# Side chains at the interface of a minibinder and a DUF2059 protein

The starting design was a 66-residue minibinder with three helices, set against a largely helical site on a DUF2059 domain-containing protein from Pseudomonadota. Every structure and outcome here was computed, and none was confirmed by experiment.

Target sequence: MRISYVTLIVSCMATIGCVSTAHAQFRGLDDLNRFGEKRTLCRQALSSSGMEDDMDQRIRDLVRRSYGIAGGKRRPKGSSDASTYREMVEDAVNDLRDPVLKQLTDSCARNFTIDELRSVNDFYTSSAGQAWLSKGRTTIMPEMDKAVSRIRPRIDEN

Starting design: MTFPEALAALRGTAEDAIDKMVAYVRMLKAEGYSDEDLDTMKEYFIFFINVKFGEEKAEQLKRRLQ

The two are predicted to dock like this:
């Protein structure tokens, strides 16, 4: 009677397969939960670090440059055209910001761990993080720009 | 059509936005804008469509602008 070996092998393989499948399913569900949690932490980090405000300014600057090509070579129009210009810029920012922010959030969630994101958020909400954000932009970055400007190659003098 | 009107098309369907942006670029060409300015405007419109509607729609716009 040789059925007992086949039954044992099938039972072992089925047991191992069930455990492996269950672990794969739990990993898949855990990955989805962690990605969702990471996205939440990423949205918080983008906000607390000032990157969301920087994103909005970059979008605004891009829209302004595109307008400069399209309309800046024509004679300026009256004050109603200036109001239309400002409204157009802000409408475009509002139309583009959410898709861009989603792309940034998803990229952040793919590239950072939960522990890293918690540490980033803890830093930027702390008194030290707030001081870094405010003082870095008003003192350090201008000094860097000045220093870099002074190192400019002296090509024109020859 | 004005530049604000072309950008406002981003609020509508991808197909309408693409049509309007193609029409706008053709208008600039007819007005004698340089090839450099036209190419830069095309790059911005392709970017706006990519961000709002995705890569497939951005490639459609790119093909229409060639």

The binder's third helix laid M41, Y44, F47 and F48 along the target helix that includes L62, S66 and A70, while binder V51 reached target L96 and V100. The first helix contributed F3, P4, L10 and R11. Binder Y24, E31 and Y33, on the second helix and the following loop, met the target around A70, K73 and R74.

## The surface around target A70

In trial 1, F3L gave far lower predicted affinity than the start, which remained the running best. On the binder's first helix, the F3 ring had rested against target S66, Y67, A70 and M88. With leucine, the binder could not be placed reliably, suggesting that this patch needed a broad aromatic surface.

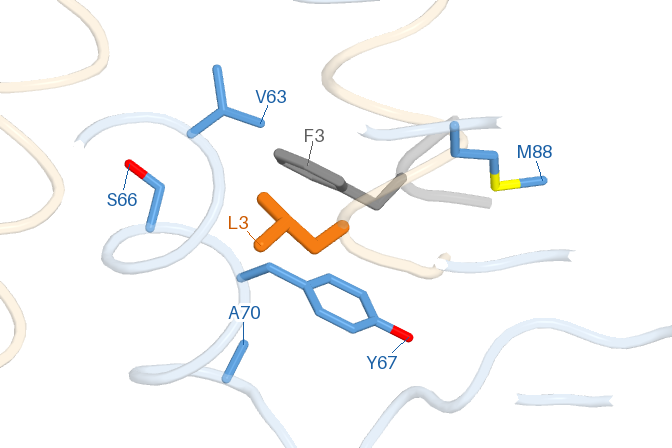
F3L is shown near target V63, S66, Y67, A70 and M88, with the old side chain gray, the new one orange and target residues blue. Dashes in these pictures mark polar contacts in a single prediction; the text follows the consensus of the predictions, so the two can differ.

Relative to the running best, Y33V in trial 2 was predicted to bind about the same, and it was not kept. This loop tyrosine had hydrogen-bonded to the backbone of target A70 and leaned on K73. Valine made no consistent contact, so those interactions apparently added little.

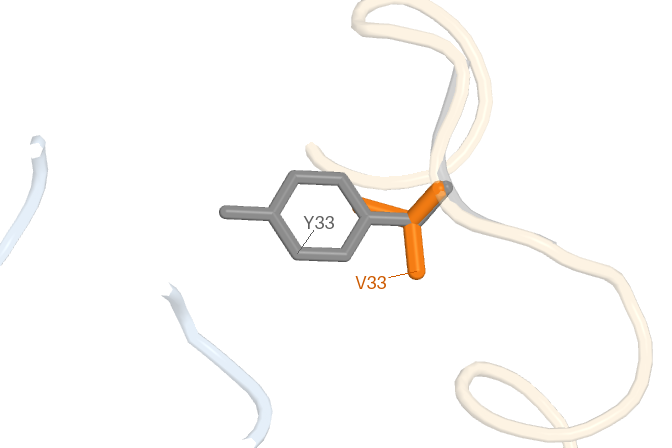
Y33V is shown with the old binder laid onto the new pose and no target residue close enough to draw.

The predicted verdict on F3I, in trial 3, was far worse. The ring's contacts around target Y67 and M88 gave way to an uncertain binding position. Isoleucine is hydrophobic, like leucine, so hydrophobicity alone seemed insufficient here.

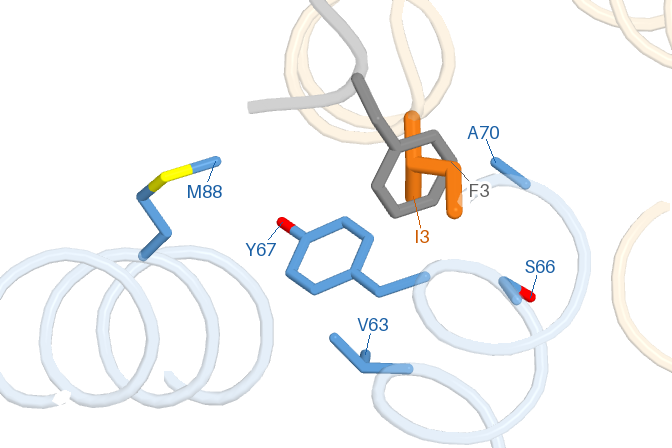
F3I is shown with target V63, S66, Y67, A70 and M88.

Modelled binding after F3S, in trial 4, was much weaker, and again no dependable complex emerged. Small, polar serine probably could not cover the target surface that phenylalanine had occupied.

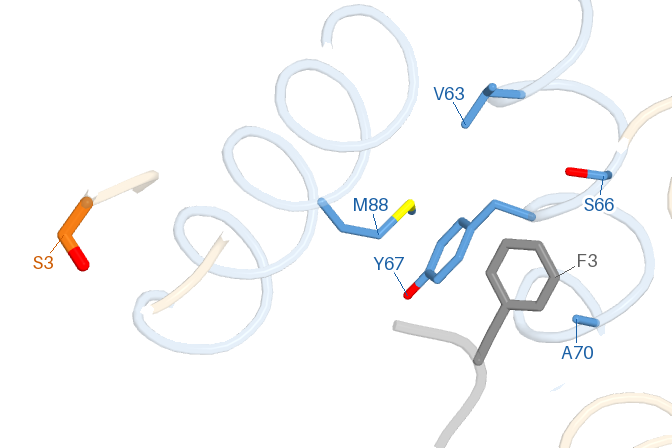
F3S is laid onto the earlier pose beside target V63, S66, Y67, A70 and M88.

For the Y24V variant of trial 5, predicted binding deteriorated sharply. Y24, on the binder's second helix, had touched target A70, whereas the valine variant had no clear placement. The short, branched side chain may have lacked the reach or supported the helix less well.

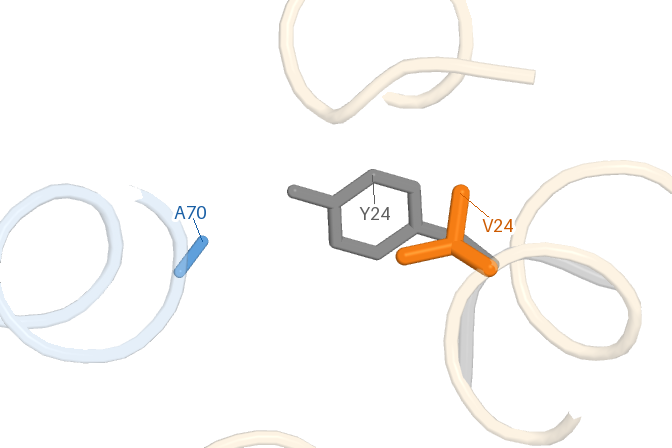
Y24V is laid onto the earlier pose beside target A70.

## Hydrophobic contacts with target L62 and M88

With F47L, in trial 6, the binder ranked above the running best in computed affinity, and the mutation was carried forward. Both side chains lay against target L62 from the third helix, so leucine may simply have fitted that aliphatic neighbour better. Elsewhere, binder D37 and Y44 lost contact with target I69, and binder V51 with target V100, which left the gain without an obvious source.

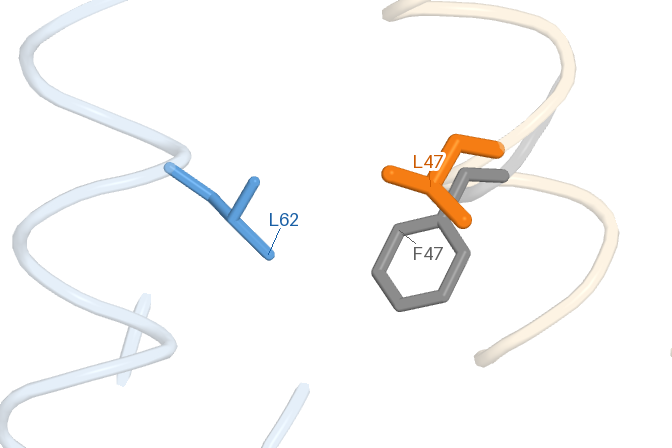
F47L is shown with target L62.

Trial 7's P4V lowered predicted affinity and was dropped. Proline and valine both touched target M88, so the contacts did not explain the decline. Proline is often well suited to the first turn of a helix and may have helped to shape the binder there.

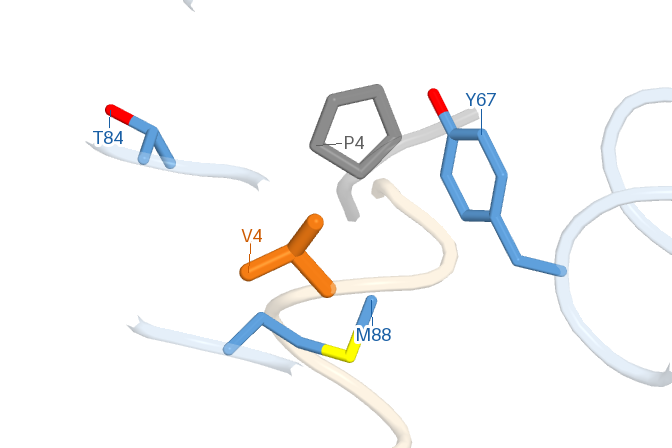
P4V is shown with target Y67, T84 and M88.

## The charged edges and the second helix

Compared with the running best, E31R in trial 8 was predicted to bind better, and it was kept alongside F47L. The glutamate on the binder's second helix had formed a salt bridge with target R74, while arginine found no lasting partner. Binder M27 also parted from target R74, and binder Y33 from target K73. These losses did not account for the improvement, but they suggested that the salt bridge was dispensable, as ion pairs exposed to water often are.

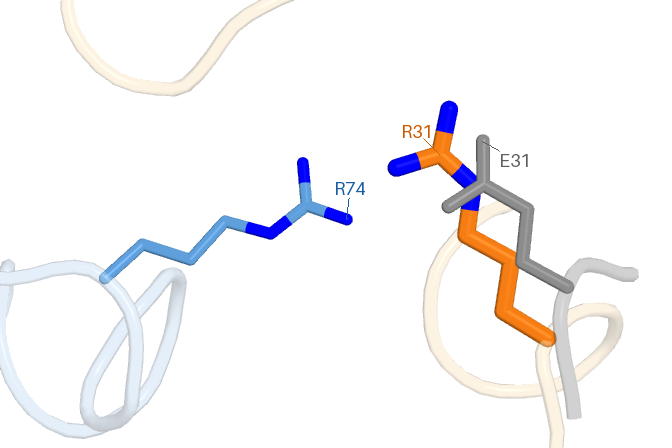
E31R is shown with target R74.

In short, the prediction for K52E in trial 9 was far worse. In the running best, this third-helix lysine hydrogen-bonded to the backbone of target D95, and with glutamate the binder had no trustworthy placement. Glutamate cannot donate that bond, and the acidic D95 side chain may also have repelled it.

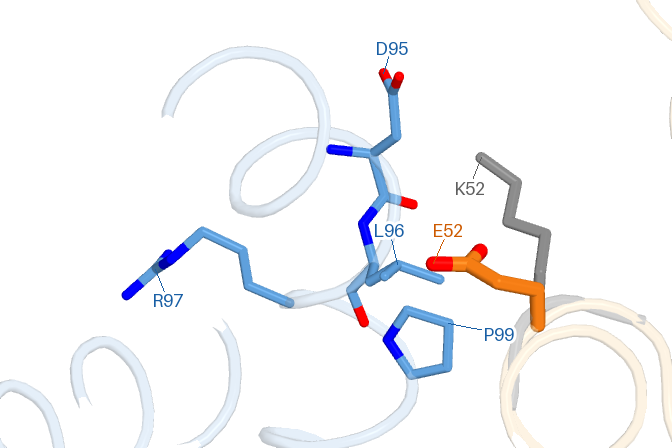
K52E is laid onto the earlier pose beside target D95, L96, R97 and P99.

After Y24W, in trial 10, computed binding was much weaker. Tryptophan still met target A70, and binder M41 gained contact with target S66, so the contacts offered no explanation. Since both a smaller and a larger residue fared badly, the position may have depended on tyrosine's particular shape or its hydroxyl.

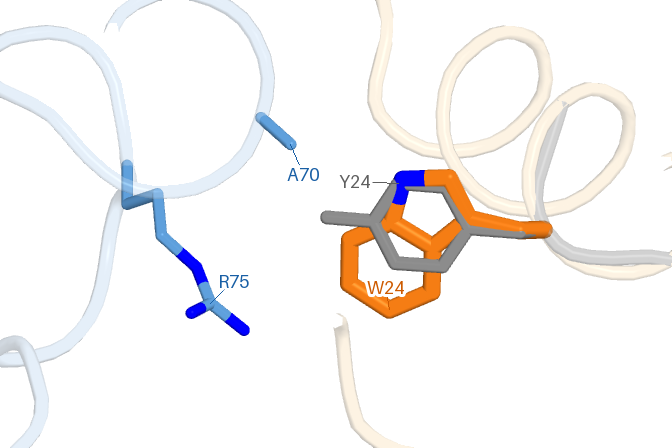
Y24W is shown with target A70 and R75, the old binder laid onto the new pose.

For R11N, in trial 11, modelled binding to the target fell steeply. From the first helix, arginine had formed salt bridges with target D91 and D95 and rested against the latter. Shorter, neutral asparagine only grazed D95. Unlike the ion pair at binder position 31, this charge pairing appeared to matter.

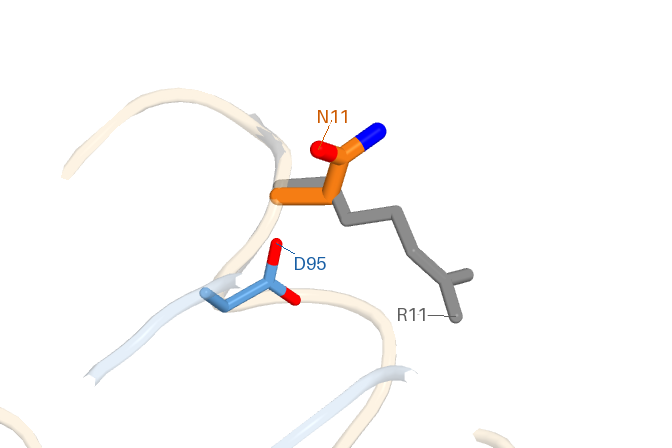
R11N is shown with target D95, the old binder laid onto the new pose.

## The surface between target Y67 and L96

With F3L, repeated in trial 12 on the design carrying F47L and E31R, the binder ranked far below the running best in predicted binding. F3 had still been touching target S66, Y67 and A70, and leucine again left the binding position unresolved. The gains elsewhere had apparently not relieved the need for the ring.

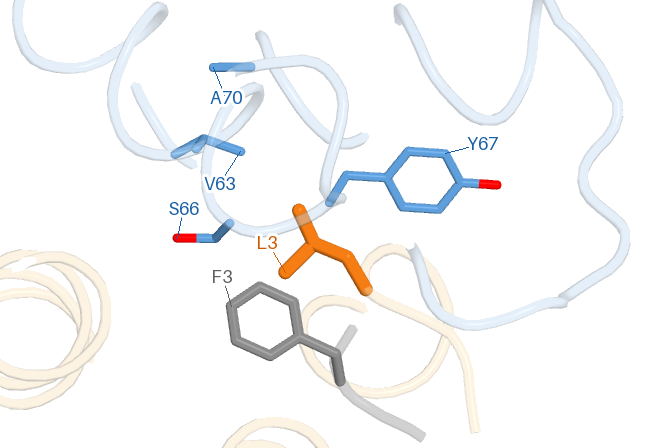
F3L is shown with target V63, S66, Y67 and A70.

In trial 13, F48H gave far lower predicted affinity. F48, on the third helix, had nestled against target V63, S66 and L96, but histidine yielded no reliable complex. Its polar ring nitrogens were probably costly to bury against this mostly nonpolar surface.

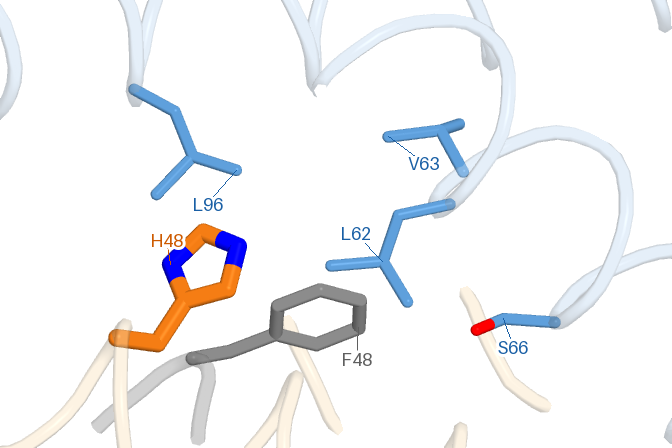
F48H is shown with target L62, V63, S66 and L96.

Relative to the running best, F48L in trial 14 was expected to bind better, and it joined F47L and E31R. Leucine kept the contact with target L96 but gave up V63 and S66, and the binder shifted on the target. Binder Y33 and D37 came against target I69, and binder T40 gained a hydrogen bond to target R65. On the binder's first helix, F3, P4 and L10 lost their respective contacts with target S66, M88 and L96. A smaller residue that was still hydrophobic may have let the whole binder settle more favorably.

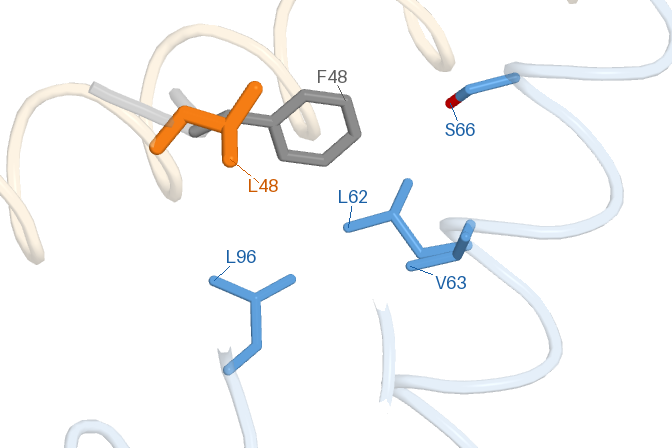
F48L is shown with target L62, V63, S66 and L96.

The computed verdict on L48D, in trial 15, was far worse. Leucine's contact with target L96 gave way to an ill-defined complex, probably because aspartate brought a charge against a hydrocarbon side chain that could not compensate for lost hydration.

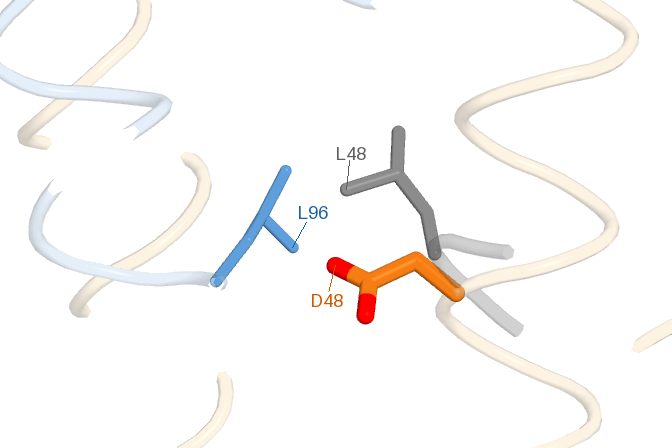
L48D is shown with target L96.

Predicted binding after L48S, in trial 16, was much weaker. Serine offered little to replace leucine against target L96, and the binder's placement was again uncertain. Taken together, histidine, aspartate and serine suggested that polarity, with or without charge, was poorly tolerated at position 48.

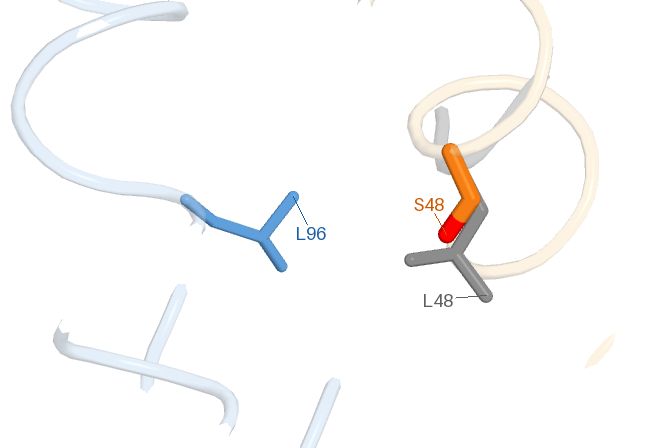
L48S is laid onto the earlier pose beside target L96.

With L7I, in trial 17, the binder's computed affinity placed it alongside the running best, which stayed unchanged. This first-helix leucine had only brushed target Y67, and isoleucine made no persistent contact, so there was probably little to lose.

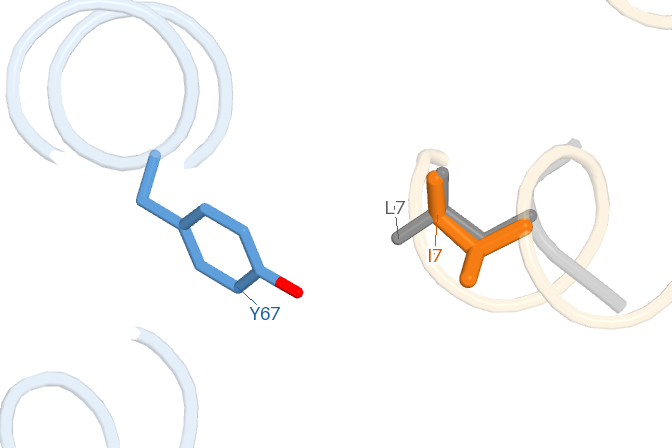
L7I is shown with target Y67.

## The whole interface

The overall best was the design from trial 14, carrying E31R, F47L and F48L. It ranked far above the start in predicted binding, and its interface was modelled with confidence.

Final design: MTFPEALAALRGTAEDAIDKMVAYVRMLKARGYSDEDLDTMKEYFILLINVKFGEEKAEQLKRRLQ

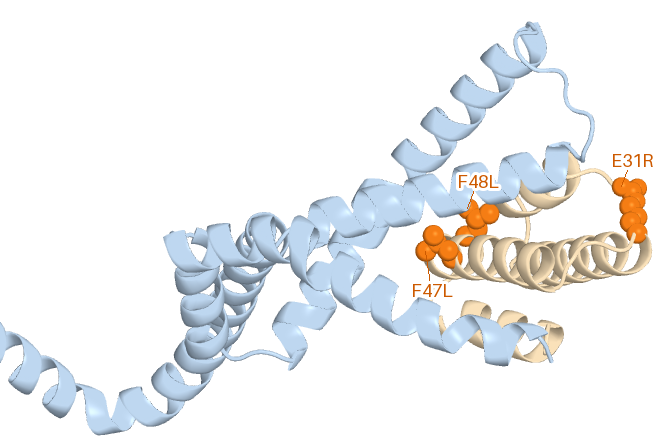
The final complex is shown with the target pale blue, the binder pale orange and the side chains from E31R, F47L and F48L as orange spheres.

The binder's third helix carried most of the final interface. Its D37, T40, M41, E43 and Y44 lined the target helix from L62 to I69, while its L47, L48 and V51 gathered on target L96. Binder T40 and N50 hydrogen-bonded to target R65 and Q103, respectively. Outside that helix, binder F3 covered target Y67 and A70, and binder Y33 met target I69.

For a binder to this target, the predictions favored phenylalanine at position 3 and leucine over phenylalanine at 47 and 48. They also favored keeping P4, R11, Y24 and K52, although these were tested before the binder shifted and were not among its final contacts. Arginine was preferred to glutamate at 31, while positions 7 and 33 tolerated the mutations tried. The predictions argued most strongly against removing the ring at 3, putting a polar residue at 48, shrinking or enlarging the tyrosine at 24, and giving up the positive side chains at 11 and 52.